# Fitting a Helical Minibinder to a MarR Family Regulator

The site on this MarR family winged helix-turn-helix transcriptional regulator from Methanobacteriaceae posed a problem of mixed chemistry. Leucines, isoleucines and phenylalanines lay among acidic and amide side chains, so a binder had to cover nonpolar surface without stranding polar groups. All structures and changes in binding described here were predicted computationally, and none was confirmed by measurement.

Target sequence: MLHKNNRKYLNDSLNKYDLNLIQLMCLLTIHNKENITQQDLTDHLFLTKSGITHAIRNLEQNNYLKRTQSKKDGRQYTLSLTPKGEKIIPKLIEINQKWENTMEINKLDERFIEELKDLADKSINLNL

Starting binder, 75 residues in three helices: SMYRLMLYAKILKMASKVLSGEVSSEEELYQMYEDIKQQIYDMADVMTEEEVERLLRLLAEAFDVILEIWLAQNQ

Folding the sequences together gives this model.
């Protein structure tokens, strides 16, 4: 029951702050990794460059984060949270943790491992 | 959490590199595993202890499968 509504619940909880899931992930990652660049964020979140760029632009426009030119490399910008961004972090952590506690996620893990084992079996057999 | 989905993607990337022959040593493969493990720890403050443990277990199980592939190709 909860798994079919889990994504909707997360999005509904974020609408209060005019945020989406990608933006939540960006804010939490920036909170945890000081002086992260936009490229580092893209690599860490394993999302498209355009998706991250759009999310960062929106968050900057809404005053949740700011870009600061890197002192080491003037071609790069580091990302940091504004006071407004820092203020919402505790609630975003709570939302993320509630998502984590659903029973449906464990079934997803089991399915993922089963598919990976199937891939391994096929790969090994074909290599014969 | 979306960190779980990101972990799936990182595991699939590791598997893809093994399948394409991009991993030249067992030590390189273990380093990839350790890097992902450190990334889970880096995000532990925004997760429950239970979720961190589940992600580490998932990573370990997936790594065992991927290592088996690498060993079959390289021994």
């Amino acid at each position: 029951m909860l798994h079919k509504n889990n994504r909707k619940y997360l999005n509904d909880s974020l609408n209060k702050y005019d945020l989406n899931l990608i933006q939540l992930m960006c804010l939490l990652t920036i909170h945890n990794k000081e002086n992260i660049t936009q490229q580092d964020l893209t690599d860490h979140l394993f999302l498209t460059k355009s998706g991250i760029t759009h999310a960062i632009r929106n968050l900057e426009q809404n005053n949740y984060l700011k870009r600061t030119q890197s002192k080491k490399d003037g071609r790069q910008y580091t990302l940091s949270l504004t006071p407004k961004g820092e203020k919402i972090i505790p609630k975003l952590i709570e939302i993320n943790q509630k998502w984590e506690n659903t029973m449906e996620i464990n079934k997803l893990d089991e399915r993922f491992i089963e598919e990976l084992k199937d891939l391994a079996d096929k790969s090994i057999n074909l290599n014969l | 959490s979306m960190y779980r989905l990101m972990l799936y993607a990182k595991i699939l990337k590791m598997a893809s590199k093994v399948l394409s022959g991009e991993v030249s040593s067992e030590e390189e493969l273990y380093q990839m595993y350790e890097d992902i493990k450190q990334q889970i720890y880096d995000m532990a403050d925004v997760m429950t202890e239970e979720e961190v443990e589940r992600l580490l277990r998932l990573l370990a199980e997936a790594f065992d499968v991927i290592l088996e592939i690498w060993l079959a190709q390289n021994q």

Replacements always refer to the binder. Each design was built on the running best, initially the starting binder.

## The first helix and its neighbors

In our computational screen, Y3→F/Y8→L/R54→Q was predicted to weaken binding greatly. Binder Y3 had rested on target N96, and binder R54 had hydrogen-bonded to the backbone of target E100. Binder Y8 had lain against target L108, D109 and F112 while hydrogen-bonding to D109. Leucine cannot supply those bonds, a plausible cost, but the new complex was too uncertain to show it.

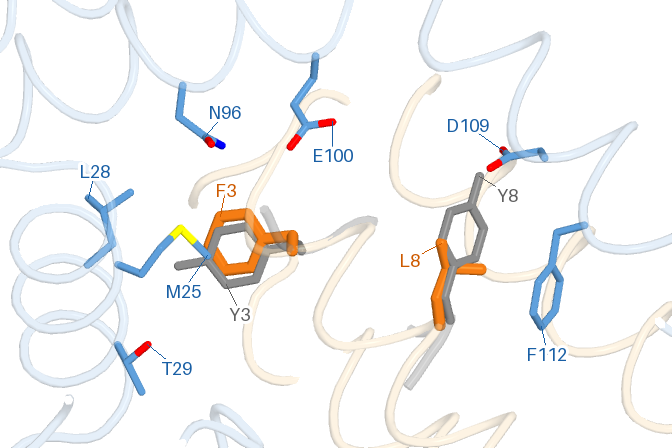
Y3→F and Y8→L near target N96, D109 and F112, with old side chains gray, new ones orange and target residues blue. Only one of the repeated predictions is pictured each time, with dashes for its possible hydrogen bonds; the text follows the consensus of the predictions, so the two can differ.

The binder bearing S1→Y/M43→H/E50→L underperformed the running best in the predictions. Binder S1 had touched target W99 and hydrogen-bonded to E100, binder M43 had covered target L28, T29, N32 and H44, and binder E50 had lacked a steady partner. No reliable arrangement emerged to explain the loss.

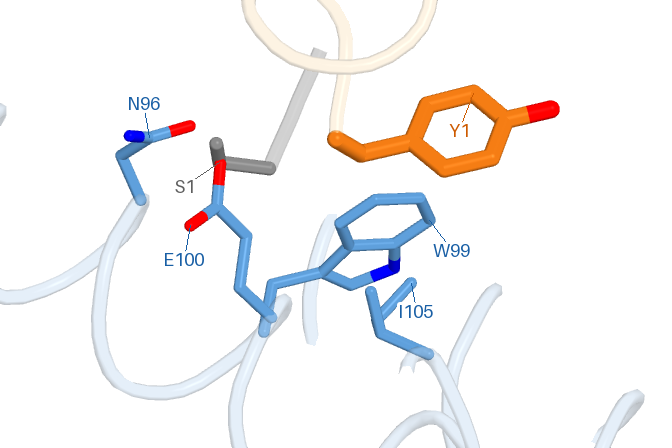
S1→Y near target W99 and E100.

For the L5→I/K10→F variant, predicted binding was on par with the running best, which was kept. Binder position 5 lost its faint contact with target L108. Position 10 exchanged a hydrogen bond to the backbone of target H44 for aromatic packing on F46, perhaps an even trade.

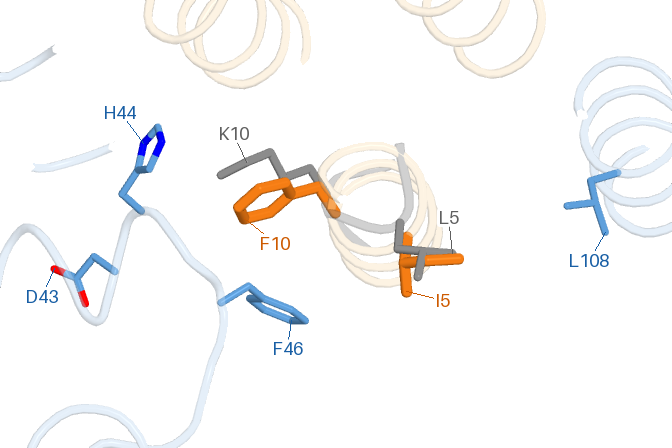
K10→F and L5→I with target H44, F46 and L108.

Under S1→Y/I11→W/Q39→S, predicted binding was much worse. The binder's S1 was again replaced, along with I11, which had lain on target F112, and Q39, which had met target H44. The larger rings may have crowded the interface, although the complex could not be placed dependably.

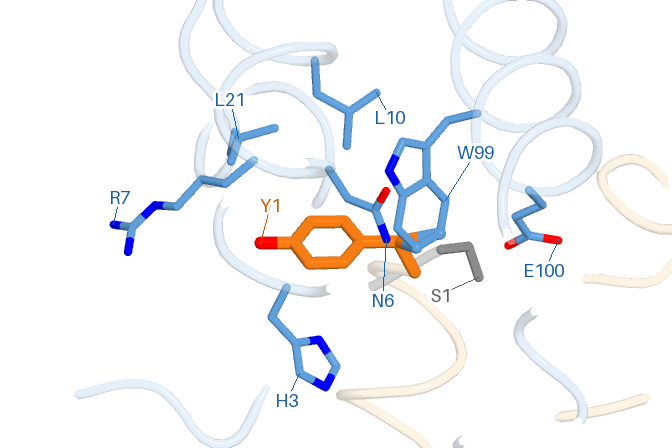
S1→Y amid target H3, R7, L21, W99 and E100.

## The third helix and the connecting loop

For modelled binding, R54→H/A62→M was detrimental. Histidine has less reach than the arginine that had bonded to the backbone of target E100, and methionine needs more room than the alanine that had grazed target I113 and L116. Either could have mattered, and the structure was too uncertain to decide.

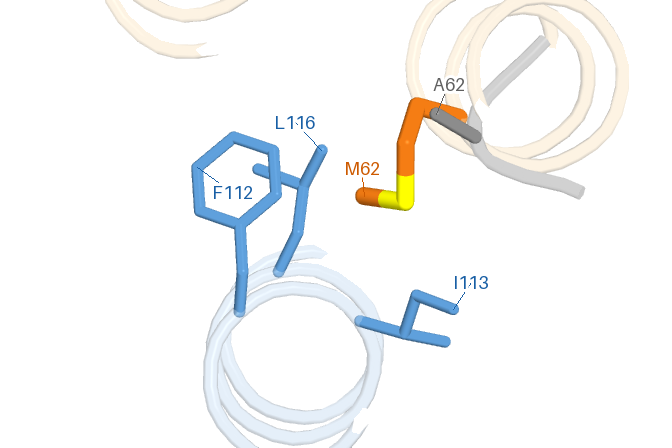
A62→M beside target F112, I113 and L116.

The screen predicted that D45→Y/V46→L/E61→M would weaken binding. Binder D45 and E61 had been marginal contacts, whereas binder V46 had nestled against target L28 and I93, its backbone bonded to N96. Enlarging the loop residues may have disturbed that fit, but the new contacts were unresolved.

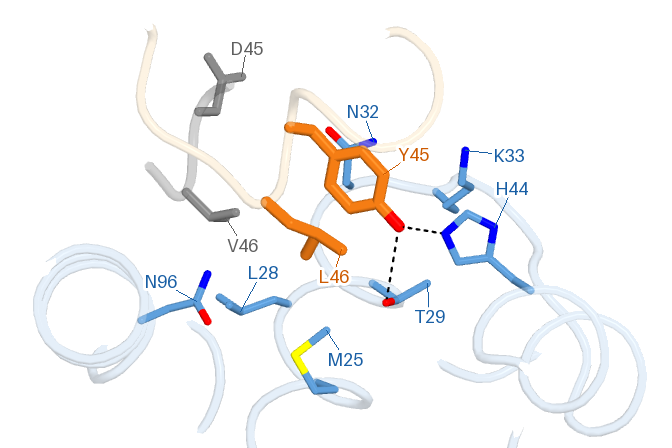
V46→L and D45→Y near target L28, N32 and N96.

The binder bearing L5→A/L58→F/A72→L was predicted to fall far short of the running best. Binder L5 had only brushed target L108, while binder L58 had met target D109 and I113, and binder A72 had met target I124. Extra bulk on the third helix could have hindered close approach, though no trustworthy structure confirmed this.

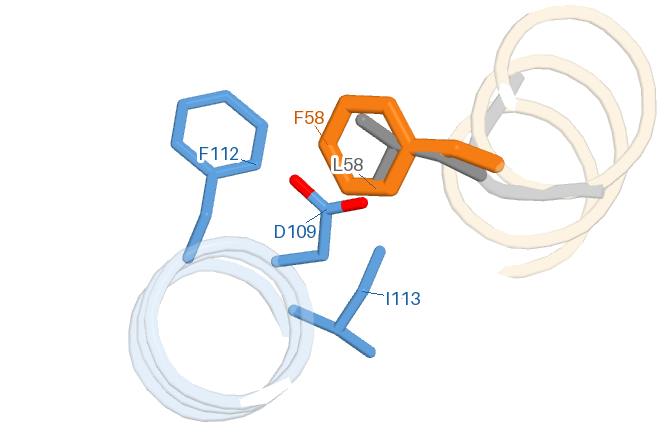
L58→F beside target D109, F112 and I113.

The M6→F/Y8→R/A72→K variant had weaker predicted binding than the running best. A rigid ring replaced the flexible methionine that had lain on target M25 and L45. Positive charges replaced the residues facing target F112 and I124, possibly a poor match for nonpolar surfaces. The binder's position remained uncertain.

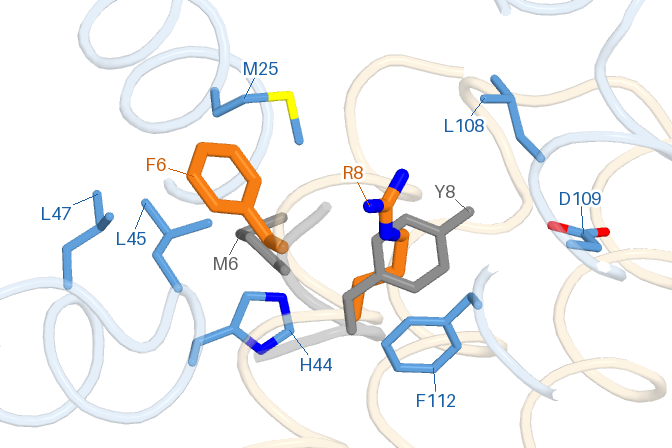
Y8→R and M6→F with target M25, L45, D109 and F112.

Under S1→Y/D45→Y/V46→K, computed binding was worse, again without a dependable structure. Lysine would be expected to suit target L28 and I93 less well than valine, but both tyrosines had also appeared in earlier losses. The starting binder remained the running best.

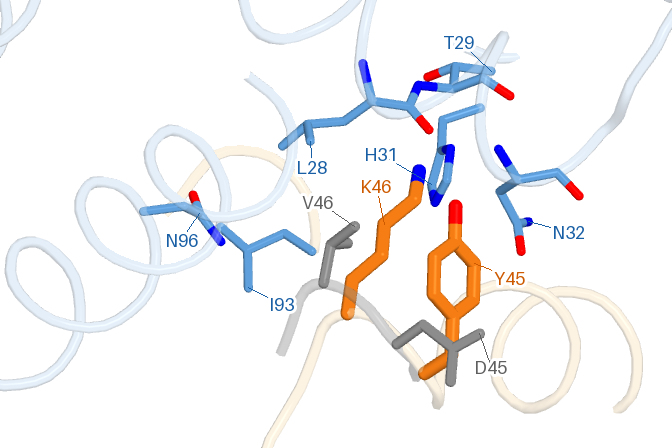
V46→K and D45→Y near target L28, N32, I93 and N96.

## Contacts around target L108, E100 and M25

For predicted binding, L5→F/Q39→D/T48→S was beneficial, and this design became the running best. Binder F5 settled against target L108, which leucine had scarcely reached, and binder D39 stayed against target H44. Binder S48 gave up threonine's contact with target Q97, but kept the backbone bond to E100 and added a side-chain one. Better nonpolar coverage and polar pairing may both have contributed.

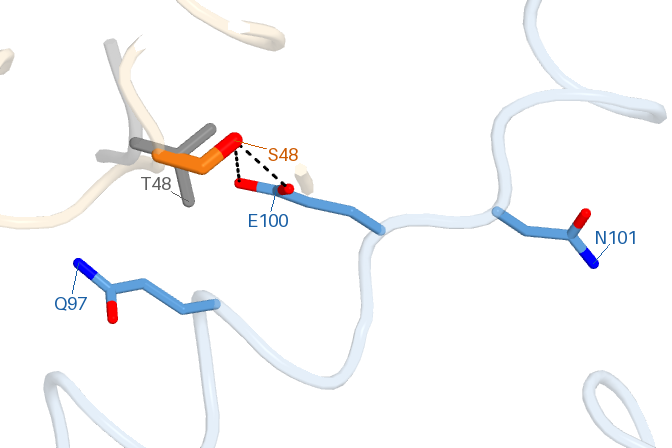
T48→S with target Q97, E100 and N101.

In the screen, R4→H/F5→Q/I69→T was predicted to weaken binding sharply. Binder H4 retained a hydrogen bond to target D109 but lost arginine's salt bridge. Binder Q5 left target L108, and binder T69 only grazed target A120, where isoleucine had packed. Charge pairing and hydrophobic contact thus declined together, and their costs could not be separated.

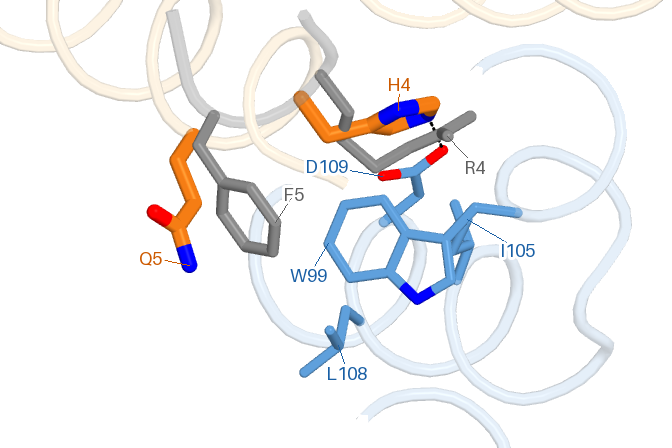
R4→H and F5→Q near target I105, L108 and D109.

The binder bearing Y3→F/I11→L/D39→P performed like the running best in the predictions and was not retained. In the running best, binder Y3 hydrogen-bonded to target T29; phenylalanine instead lay among target M25, L28 and L45. Binder L11 preserved the contact with target F112, while P39 drew back from target H44. Gains and losses may have cancelled.

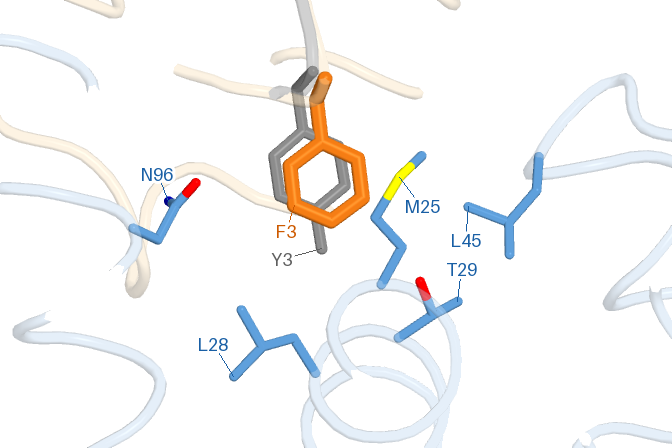
Y3→F among target M25, L28, T29 and L45.

The Y3→F/D45→P/Q73→F variant had stronger predicted binding and became the running best. Binder F3 again occupied the nonpolar patch of target M25, L28 and L45. Binder P45 rested on target N32, and binder F73 on target S123 and N127, where their predecessors had made only glancing contacts. Since Y3→F had also appeared in a neutral design and a much poorer one, its accompanying replacements evidently mattered.

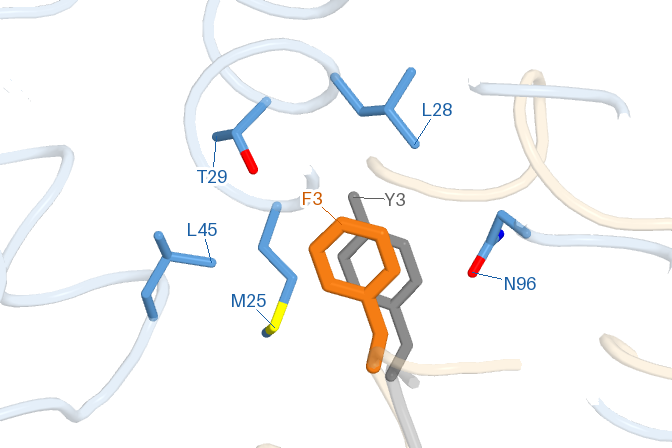
Y3→F with target M25, L28, L45 and N96.

## The surface around target H44 and the interface edges

Under A9→G/M43→D, predicted binding was better, and both replacements were carried forward. Binder G9 nearly lost alanine's contact with target F46. Binder D43 surrendered methionine's broad packing but hydrogen-bonded to target H44. A carboxylate is a natural partner for histidine, and that pairing may have outweighed the lost surface, although the glycine's role was not isolated.

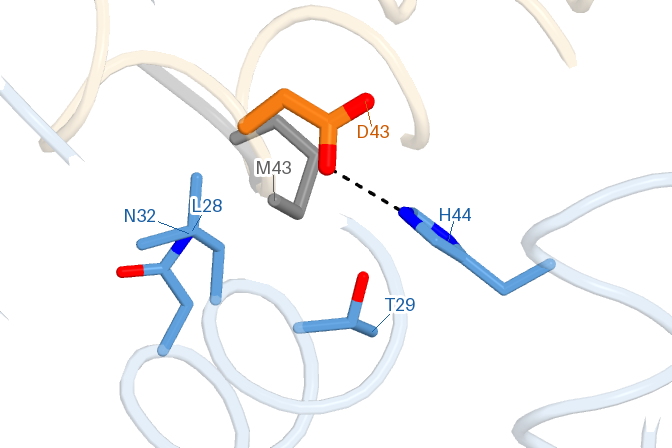
M43→D near target L28, T29, N32 and H44.

For modelled binding, F3→M/R54→M/F73→L was strongly detrimental. Binder M3 left the patch of target M25, L28 and L45, and binder L73 kept target N127 but lost S123. Position 54 made only faint contacts before and after. The loss of aromatic packing was a likely cause, though binder D39 also lost a hydrogen bond to target H44.

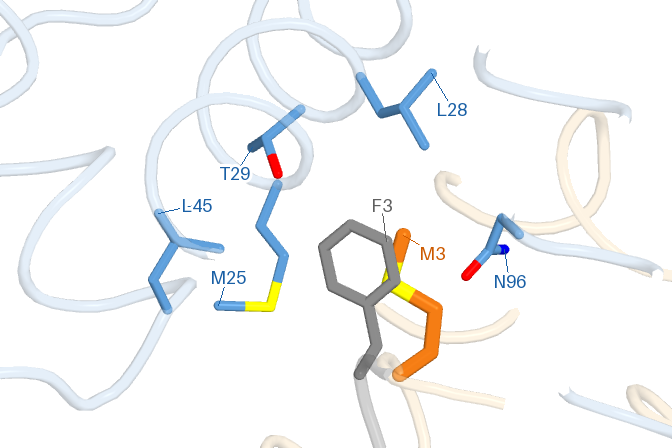
F3→M beside target M25, L28, L45 and N96.

The screen predicted that K10→Q/D39→E/I69→N would weaken binding. Binder E39 gained a salt bridge to target K33, and binder N69 gained hydrogen bonds to target S123 and the backbone of A120. However, binder Q10 lost lysine's hold on target H44 and F46, and binder K13 also left F46. The new polar bonds, which must compete with water, apparently did not compensate.

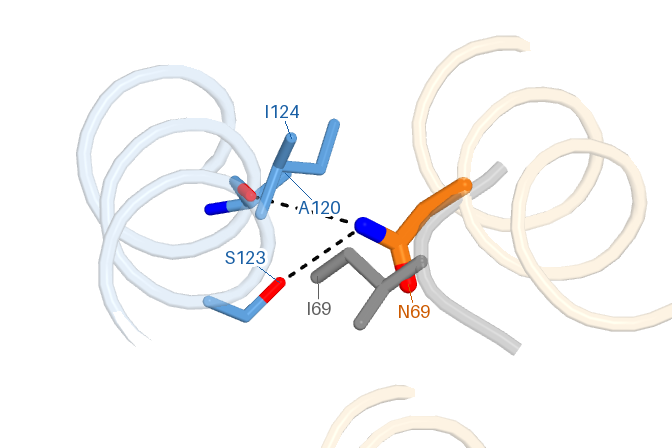
I69→N with target A120, S123 and I124.

The binder bearing F5→Y/S48→N was predicted to match the running best and was set aside. Binder Y5 lay on target L108, whereas F5 had by then shifted toward target L2. Binder N48 exchanged serine's hydrogen bonds to target E100 for contact with Q97. Both positions seemed to allow some latitude.

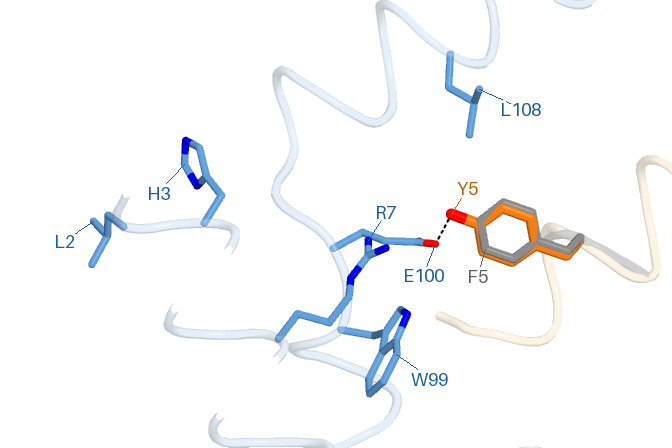
F5→Y near target L2, W99 and L108.

The M6→A/E51→V variant had stronger predicted binding and became the running best. Binder A6 kept contact with target L45 but released M25 and L47, while binder K10 and D43 gained packing against target H44. Binder V51 still touched target E100, without glutamate's like charge. Relief of repulsion and a closer fit at H44 could explain the gain, despite some lost hydrogen bonds.

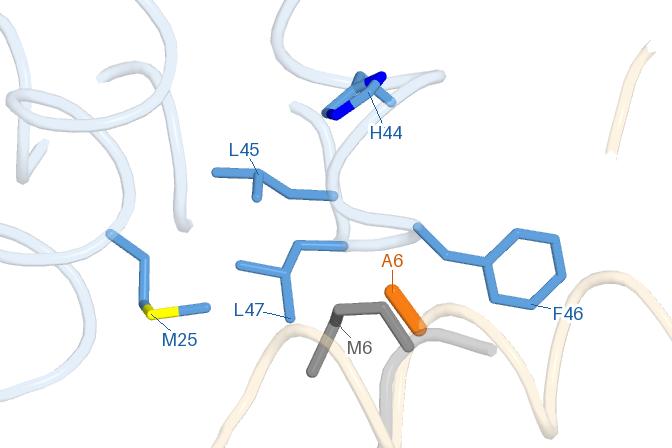
M6→A among target M25, H44, L45 and L47.

## What the target asks of a binder

This last design was the best overall, with a confidently modelled interface and predicted binding far better than at the start. It carried Y3→F/L5→F/M6→A/A9→G/Q39→D/M43→D/D45→P/T48→S/E51→V/Q73→F.

Final sequence: SMFRFALYGKILKMASKVLSGEVSSEEELYQMYEDIKQDIYDDAPVMSEEVVERLLRLLAEAFDVILEIWLAFNQ

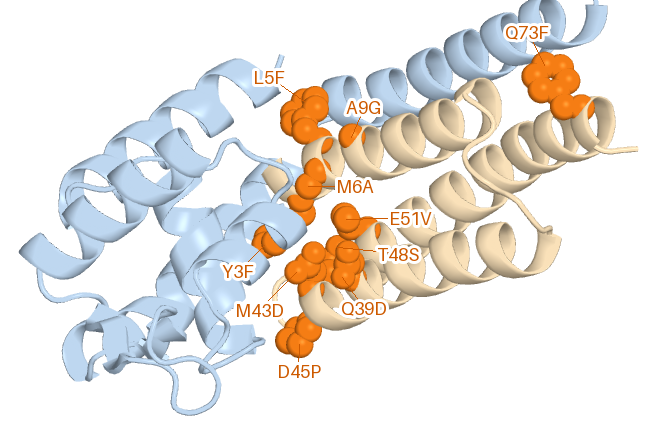
The final complex, with the target pale blue, the binder pale orange and side chains that differ from the start as orange spheres.

Because replacements came in groups, each preference is an inference. For nonpolar contact, the predictions favored phenylalanine at binder position 3 against target M25, L28 and L45, and an aromatic ring at position 5 near target L108. They also favored an aliphatic residue at binder position 11 on target F112. Along the third helix, binder L58, V65, I69 and F73 covered the stretch from target I113 to S123.

For polar contact, the predictions favored keeping binder R4 and Y8 at target D109, with binder K10, D39 and D43 around target H44. Compact residues suited binder positions 6, 45 and 46, and uncharged valine suited position 51 beside target E100.

The changes to avoid, on these predictions, were tyrosine at binder positions 1 and 45, replacement of binder Y8 or R54, added bulk at binder positions 46, 58, 62 and 72, and polar residues in place of binder I69.